# Mutating a nanobody against a tetratricopeptide repeat protein

The target is a tetratricopeptide repeat-containing protein from *Selenomonas ruminantium*.

Target sequence: MNDSKEVAAYFNRGVCYMQMKSYTNALNDFNVAITINPKFANGYLYYMRGNTYGILGDFDKAIVDHKKALEINPNFEEARRSLQADYENMKMRG

Starting nanobody sequence: QVQLVESGGGLVQAGGSLRLSCAASGFTLSNHDVAWYRQAPGKEREWVAAIGFIGGSTRYADSVKGRFTISRDNAKNTVYLQMNSLKPEDTAVYYCNVKKVSENGVLENYWGQGTQVTVSA

Here is the predicted structure of the unmutated complex.
Amino acid sequence: MNDSKEVAAYFNRGVCYMQMKSYTNALNDFNVAITINPKFANGYLYYMRGNTYGILGDFDKAIVDHKKALEINPNFEEARRSLQADYENMKMRG
Amino acid sequence: QVQLVESGGGLVQAGGSLRLSCAASGFTLSNHDVAWYRQAPGKEREWVAAIGFIGGSTRYADSVKGRFTISRDNAKNTVYLQMNSLKPEDTAVYYCNVKKVSENGVLENYWGQGTQVTVSA
Repeated sequence: MNDSKEVAAYFNRGVCYMQMKSYTNALNDFNVAITINPKFANGYLYYMRGNTYGILGDFDKAIVDHKKALEINPNFEEARRSLQADYENMKMRG
Repeated sequence: QVQLVESGGGLVQAGGSLRLSCAASGFTLSNHDVAWYRQAPGKEREWVAAIGFIGGSTRYADSVKGRFTISRDNAKNTVYLQMNSLKPEDTAVYYCNVKKVSENGVLENYWGQGTQVTVSA
């Protein structure tokens, strides 16, 4: 059963956790939302989880998620720019 | 009612500066990434700069790096684009853009009406 309100609730709480800098809790909610509907919001869900990984310095996982956002939505410019930043940040880490 | 309004455009000589504003109403910008785009006559709309809502991250197109600065004032629900060292090729209508996720899971794009920037030689 595709319940867009249920996925939206987990997504929205994940965003709230991001605002609170509760990044582990944000990841947990994004993971649940992805499990229910991985194509939610035309790639924006993966974009947000990728951003969370990027904040945490996990650039490998950020790259995977930002690429997934672009697979779902090839015109998602914010995801493309975030992916570029992920590569740059990973290079600077050495 | 969700609305974005750009302002601050005008006519300026090459080498000059302008500050554009993108003011939002009907929602809070503090929870959203904001991007500036521009469109010159006869060209496709192109991405210029963006600011993230978490961590204050900023990103710029190569053509504007070092000359443009994007910033956010959440108390005024406004994002700014400071444009320095302007060149004639910066001439365009400038738009701000916000993506929002609807309760039905639709990724919606909101655009302002745009503000004209004209840079004379």

Nothing was measured in a laboratory: every structure and outcome here is a computed prediction.

## The CDR2 and CDR3 contacts

The first round introduced Arg59→Lys/Glu103→Ala into the nanobody (numbered sequentially). Arg59 had rested against target Arg81 and Ser82, while Glu103 grazed target Ser4 and Ala8. The variant was predicted to bind worse, so the starting design remained the parent sequence. Lys59 kept only the Arg81 contact, perhaps because lysine lacks arginine's broad guanidinium group, although either mutation could have been responsible.

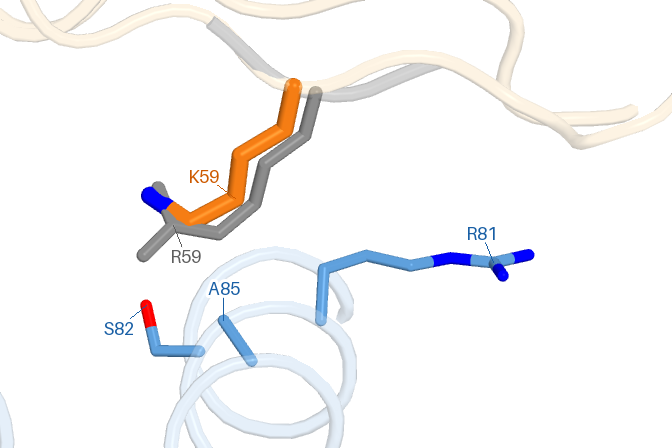
Binder Arg59→Lys beside target Arg81, Ser82 and Ala85, with the old side chain gray, the new one orange and target residues blue. Throughout, dashed lines are the polar contacts of just the one model drawn; the text follows the consensus of the predictions, so the two can differ.

Next came Phe53→Leu/Arg59→Gly/Asn104→Asp/Leu107→Val. On the target, Phe53 had covered Val15, Gln19 and Met48, and Leu107 had met Ala41, Asn42 and Tyr44. The set was expected to reduce affinity and was dropped. In a shifted pose, Leu53 reached only Met48, Gly59 had no stable partner and Val107 lost Asn42. The smaller side chains probably filled the interface less well.

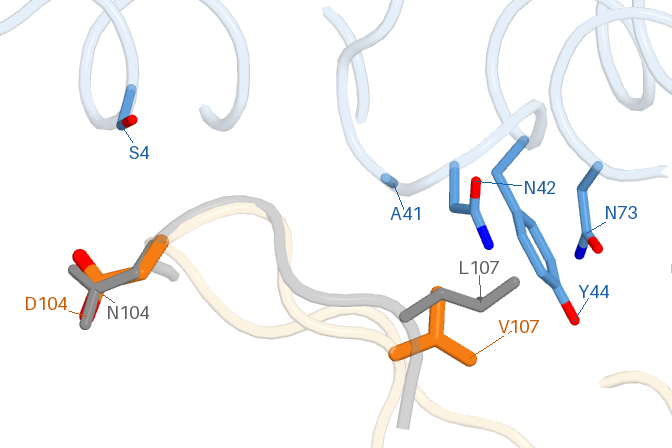
Binder Leu107→Val/Asn104→Asp near target Ser4, Ala41, Asn42 and Tyr44.

Ser30→Thr/Ala35→Leu/Phe53→Trp/Leu107→Phe enlarged those same two hydrophobic residues, along with Ser30 and Ala35, which had brushed target Gln19 and Glu78, respectively. By the model, this variant was far less likely to bind. It could not be placed reliably on the target, so crowding is only a possible explanation.

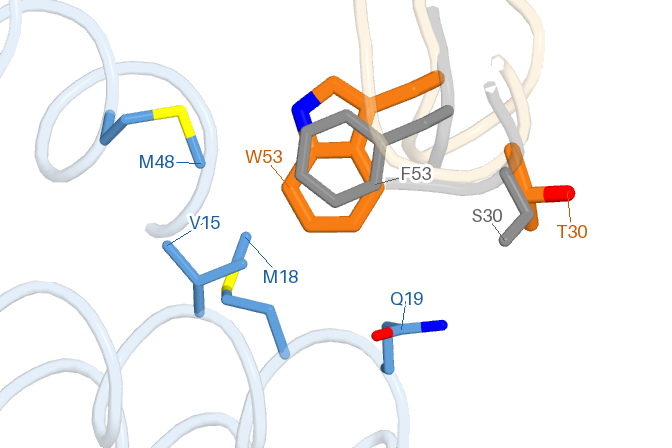
Binder Phe53→Trp/Ser30→Thr near target Val15, Met18, Gln19 and Met48.

## CDR1 and the helices facing it

Asp33→Phe replaced a binder residue that lay against target Tyr47 and hydrogen-bonded to it. This single mutation was predicted to be strongly deleterious, and no dependable pose emerged. A phenyl ring is bulkier than a carboxylate and cannot make the same bond, which suggests that the site needed a compact, polar group.

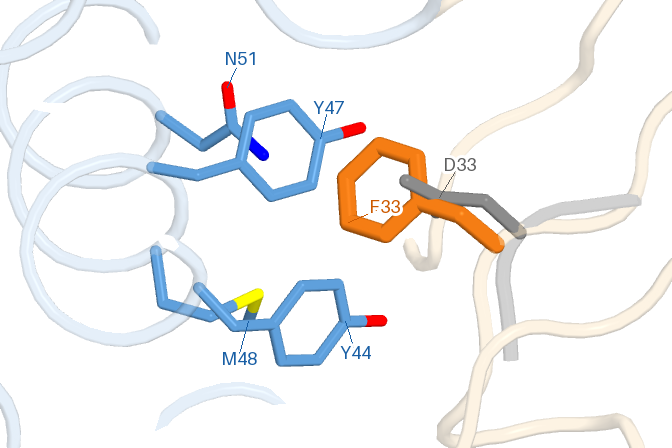
Binder Asp33→Phe among target Tyr44, Tyr47, Met48 and Asn51.

Asn31→Arg/Leu107→Asn altered a light contact with target Gln19 and the packing around target Tyr44. Predicted binding was much worse, with the nanobody's placement uncertain. Putting a polar amide where leucine had packed may have been costly, but its effect could not be separated from the arginine's.

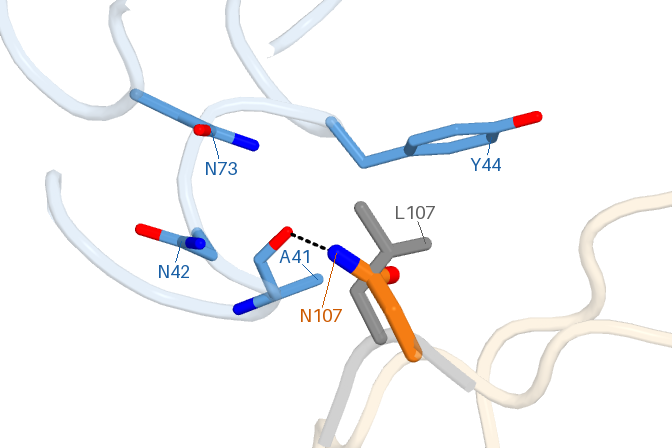
Binder Leu107→Asn beside target Ala41, Asn42 and Tyr44.

## The CDR2 and CDR3 loops

Ile54→Tyr changed a CDR2 residue that touched target Met18, Gln19 and Ile55. The mutation was expected to enhance affinity, and the variant became the parent sequence. Tyr54 retained Met18 and Ile55 and hydrogen-bonded to target Asn51, while binder Phe53 also gained Met18. Tyrosine probably suited this mixed surface by offering a ring for packing and a hydroxyl for a polar partner.

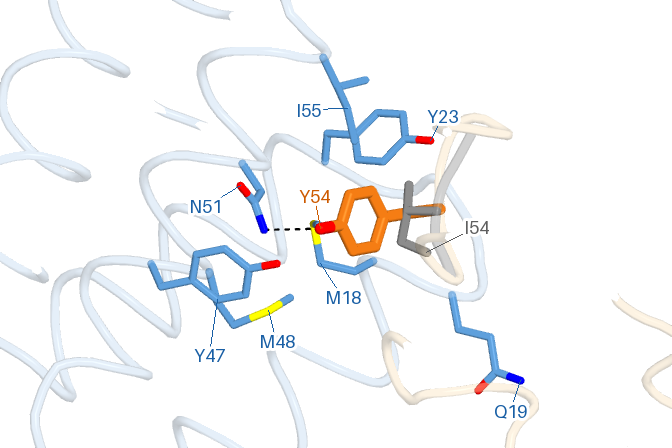
Binder Ile54→Tyr near target Met18, Gln19, Asn51 and Ile55.

Arg59→Asn/Val101→Ser followed. Besides shortening the residue next to target Arg81 and Ser82, it replaced a CDR3 valine nestled among target Phe11, Phe40, Ala41 and Tyr44. The pair was predicted to bind far worse. Ser101 kept only Phe11, the pose moved, and the binder's framework Trp47 left target Glu77 and Arg81. A small polar residue plausibly made a poor match for the aromatic cluster.

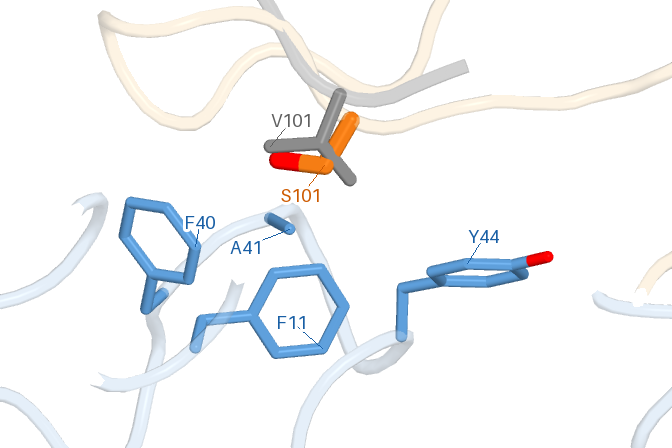
Binder Val101→Ser among target Phe11, Phe40, Ala41 and Tyr44.

Lys100→Arg/Val106→Thr changed two CDR3 residues with no persistent hold on the target. The combination was predicted to be beneficial, and both mutations were carried forward. Neither new residue made a stable contact either, so the contacts do not explain the gain.

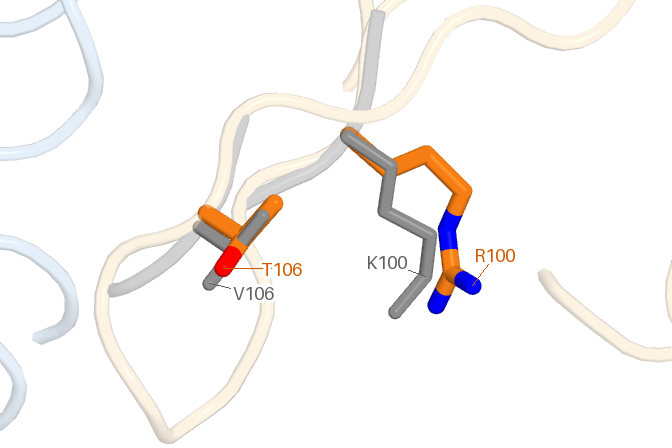
Binder Lys100→Arg/Val106→Thr, with no target residue near enough to draw.

In Tyr54→Ile/Gly56→Asp/Ser102→Asn/Asn104→Gly, only the tyrosine had been closely engaged, with target Met18, Asn51 and Ile55. A large loss of affinity was expected. Ile54 touched target Met18, Tyr23 and Ile55 but lacked the bond to Asn51, and binder Tyr37 lost its hydrogen bond to target Glu78. Undoing the earlier tyrosine mutation likely contributed.

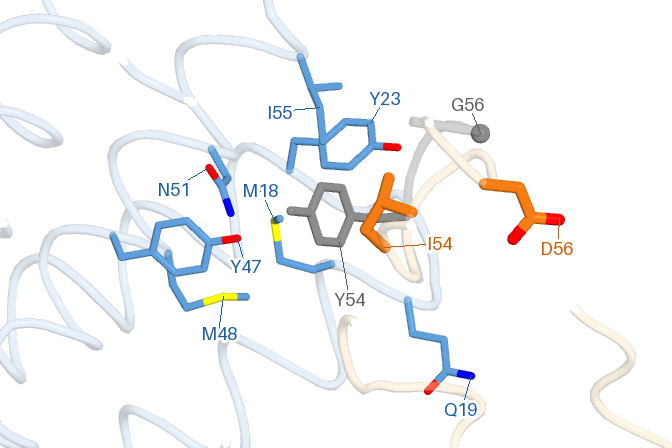
Binder Tyr54→Ile/Gly56→Asp near target Met18, Tyr23, Asn51 and Ile55.

## CDR1 and CDR2 across the helical surface

Asp33→Leu/Tyr54→Trp/Arg59→Tyr/Asn104→Asp replaced the hydrogen-bond partners of target Tyr47 and Asn51, as well as the arginine lying along target Arg81, Ser82 and Ala85. The model made this variant much less likely to bind and gave no trustworthy pose. Losing polar contacts while adding bulk may explain why.

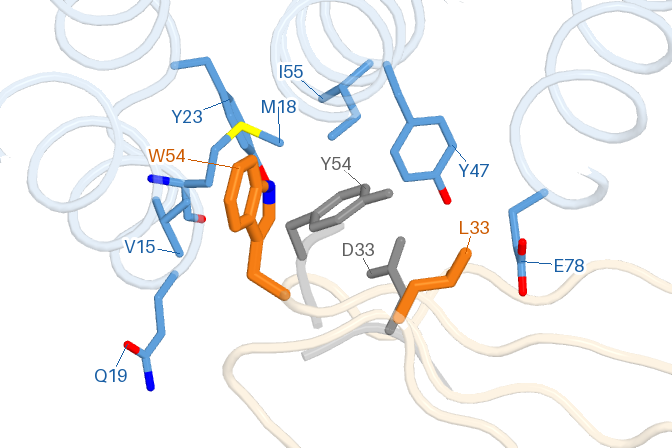
Binder Tyr54→Trp/Asp33→Leu, overlaid on the earlier pose, near target Met18, Tyr47, Ile55 and Glu78.

The next round tried Asn31→Val/Asp33→Tyr/Phe53→Tyr/Leu107→Met. On the target, Asn31 had skimmed Val15 and Gln19, Asp33 had bonded to Tyr47, Phe53 had covered the patch around Met18, and Leu107 had touched Tyr44. The set was predicted to be highly deleterious. The pose changed, with Tyr33 against target Glu78 and Arg81, and the hydrogen bonds from binder positions 30, 33 and 37 disappeared. All the new side chains found packing partners, but apparently these did not compensate.

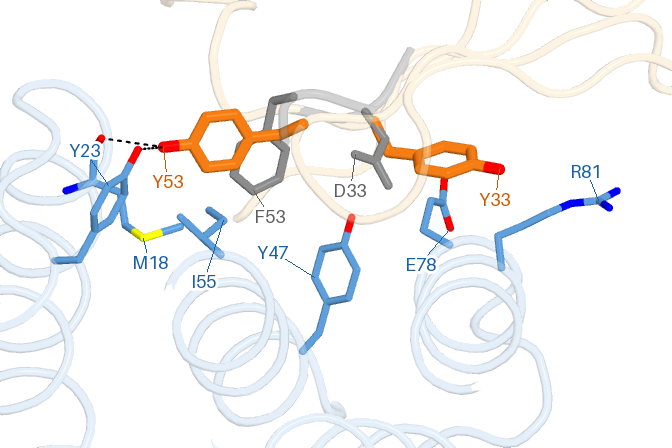
Binder Phe53→Tyr/Asp33→Tyr near target Met18, Ile55, Glu78 and Arg81, with the old binder overlaid on the new pose.

Asn31→Val/Ala50→Val/Gly52→Ser/Ser57→Gly combined the same mutation at position 31 with changes to three CDR2 residues that lacked stable target contacts. This variant was predicted to bind better and became the parent sequence. Val31 settled against target Met18 and Gln19, and Val50 against target Arg81. The nanobody shifted, giving up hydrogen bonds from its Ser30 and Tyr37, while its His32 bonded to target Tyr44 and its Asp33 formed a salt bridge with Arg81. Modest added packing may have favored this arrangement, though no single mutation can take the credit.

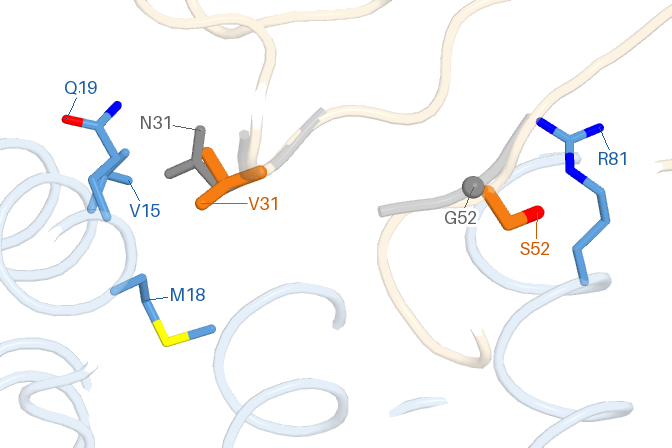
Binder Asn31→Val/Gly52→Ser near target Val15, Met18, Gln19 and Arg81, with the old binder overlaid on the new pose.

## The pocket between target Asn51 and Asp86

Tyr54→Val was made in this new pose, where the tyrosine lay among target Asn51, Gly54, Ile55, His66, Ser82, Ala85 and Asp86, hydrogen-bonding to Asp86 and Asn89. The mutation was expected to reduce affinity. Val54 reached only Asn51, presumably being too short to fill the pocket, and it had no hydroxyl to offer.

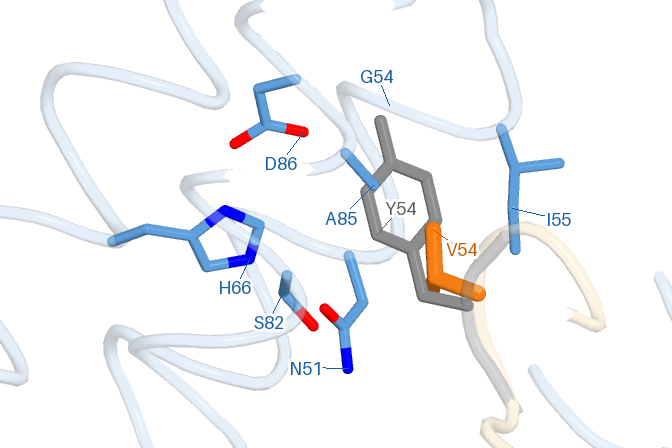
Binder Tyr54→Val among target Asn51, Ile55, His66 and Asp86.

Asp33→Phe/Tyr54→Phe/Arg59→Met/Arg100→Met removed that hydroxyl and the salt bridge to target Arg81, along with arginines that touched Arg81 and, faintly, target Tyr44. Binding was predicted to be far worse, and no reliable complex emerged. Phe33 had already fared badly alone, so the result cannot be assigned to the missing hydroxyl.

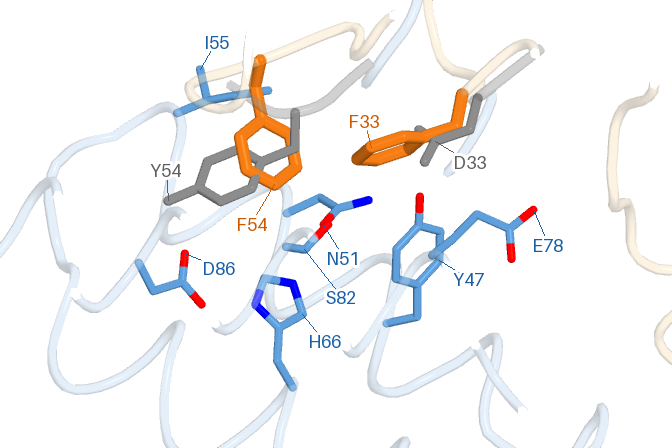
Binder Tyr54→Phe/Asp33→Phe near target Tyr47, Asn51, Glu78 and Asp86.

Tyr54→Asp/Arg100→Ser/Gly105→Ser/Leu107→Pro changed the pocket residue, two lightly engaged CDR3 residues and the leucine resting on target Asn42, Tyr44 and Phe76. The model judged binding much less likely and left the pose unresolved. Asp54 might have repelled target Asp86, and proline might have distorted CDR3.

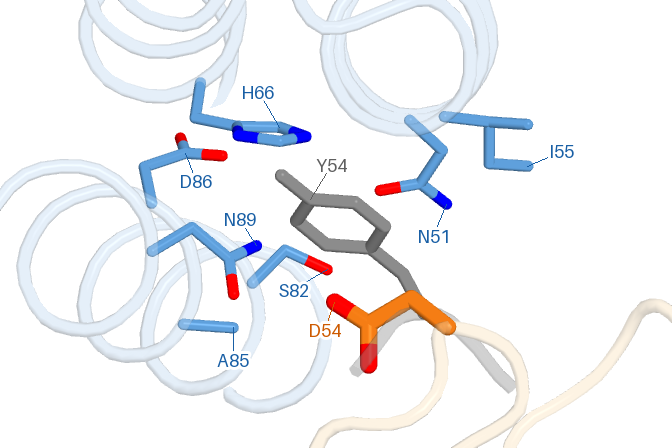
Binder Tyr54→Asp, overlaid on the earlier pose, near target Asn51, His66, Asp86 and Asn89.

## The pocket and its flanks, from target Gln19 to Arg81

Val31→Phe/Gly55→Thr enlarged the valine on target Met18 and Gln19 and a glycine just within reach of target Ala85. Affinity was expected to fall sharply. Thr55 pressed against Ala85, but Phe31 lost Met18, binder Thr28 left Gln19, and binder His32 lost its bond to target Tyr44. The extra bulk may have unseated CDR1.

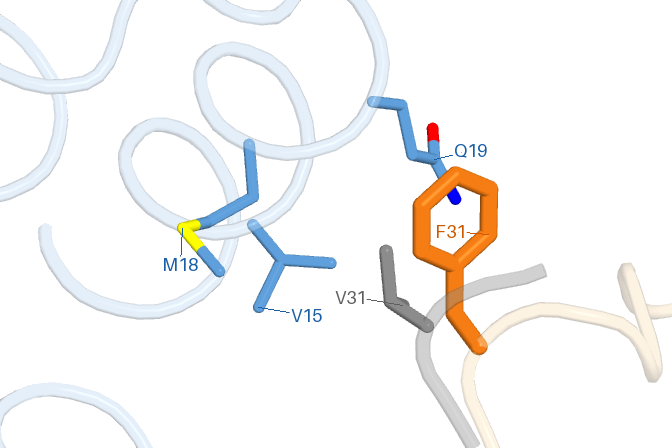
Binder Val31→Phe beside target Val15, Met18 and Gln19.

Val50→Ala/Tyr54→Ile trimmed the valine against target Arg81 and replaced the pocket tyrosine. The pair was predicted to be strongly deleterious. Ala50 still touched Arg81, whereas Ile54 kept only target Asn51 and Ile55. The underfilled pocket seems the likelier cause, and a new salt bridge from binder Arg59 to target Glu88 did not offset the loss.

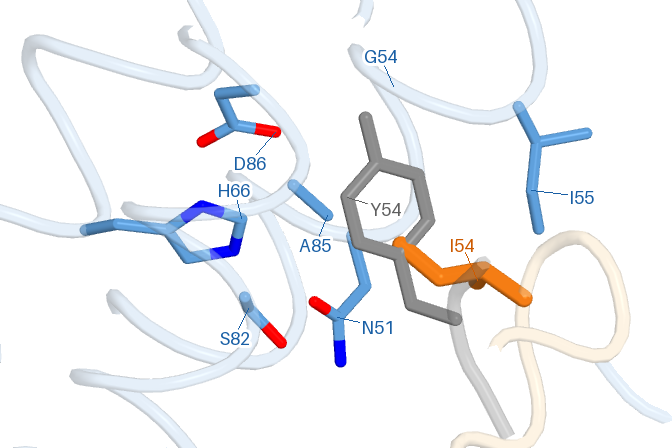
Binder Tyr54→Ile among target Asn51, Ile55, His66 and Asp86.

Asp33→Ser/Ser52→Asn/Tyr54→Ile/Gly56→Asp again replaced the tyrosine, this time with the aspartate paired to target Arg81, a serine grazing that arginine and an unengaged glycine. The variant was predicted to bind much worse. Ser33 hydrogen-bonded to target Tyr47 but could not form the salt bridge, and Ile54 made no bonds to target Asp86 or Asn89. Both losses probably mattered.

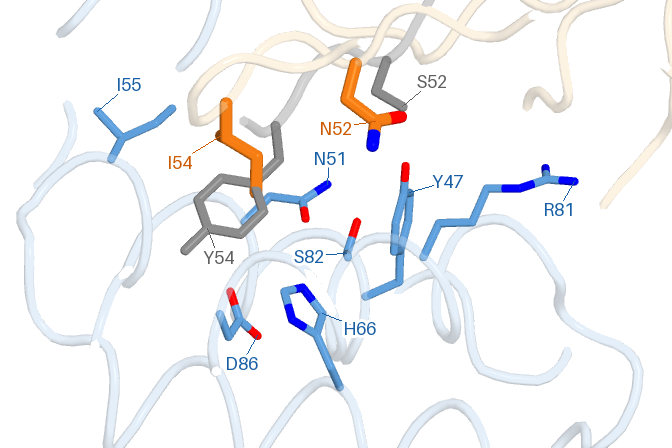
Binder Tyr54→Ile/Ser52→Asn near target Asn51, Ile55, Arg81 and Ser82.

Val31→Ala/Val50→Ala shortened the valine on target Met18 and Gln19 and the one on target Arg81. By the model, the variant was less likely to bind, and the parent sequence was retained. Ala31 kept only Gln19, Ala50 made no lasting contact, and the pose shifted, breaking the bond between binder His32 and target Tyr44. Together, the valines appear to have helped hold the nanobody in position.

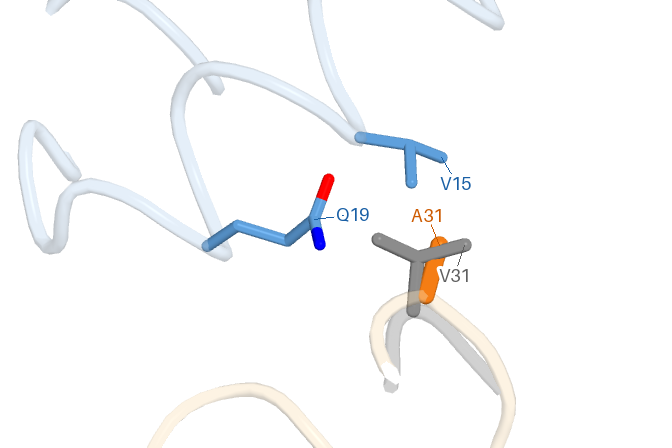
Binder Val31→Ala near target Val15 and Gln19, with the old binder overlaid on the new pose.

## The whole interface

The best design carried Asn31→Val/Ala50→Val/Gly52→Ser/Ile54→Tyr/Ser57→Gly/Lys100→Arg/Val106→Thr. It was predicted to bind far better than the starting nanobody, with a confidently modelled interface.

Final sequence: QVQLVESGGGLVQAGGSLRLSCAASGFTLSVHDVAWYRQAPGKEREWVAVISFYGGGTRYADSVKGRFTISRDNAKNTVYLQMNSLKPEDTAVYYCNVKRVSENGTLENYWGQGTQVTVSA

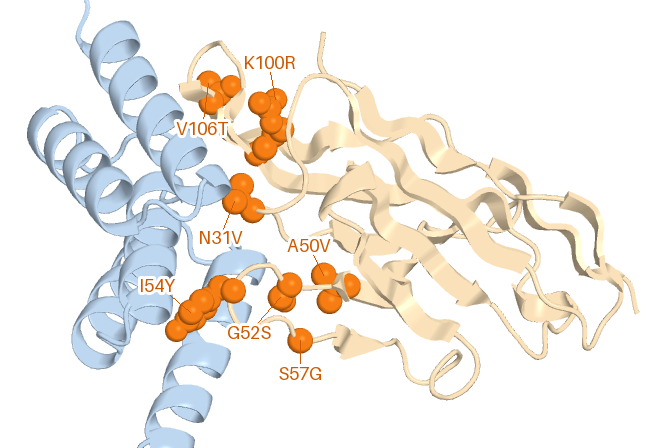
The final complex, with the target pale blue, the binder pale orange and side chains that differ from the start as orange spheres.

The predictions most clearly favor tyrosine at binder position 54, filling the target pocket and bonding to Asp86 and Asn89, and aspartate at binder position 33, paired with target Arg81. Single mutations support both choices.

Evidence elsewhere comes from combined mutations. It favors valines at binder positions 31 and 50, Phe53 against target Met18 and Ile55, and Arg59 alongside target Arg81. In CDR3 it favors aliphatic Val101 and Leu107 on the aromatic surface around target Tyr44. Binder Lys99 formed a salt bridge with target Glu78 and, like His32, was never varied.

The predictions argue against bulky residues at binder position 33, aliphatic replacements for Tyr54, and polar residues at 101 or 107. They favor adding modest packing around the polar anchors while keeping those anchors intact.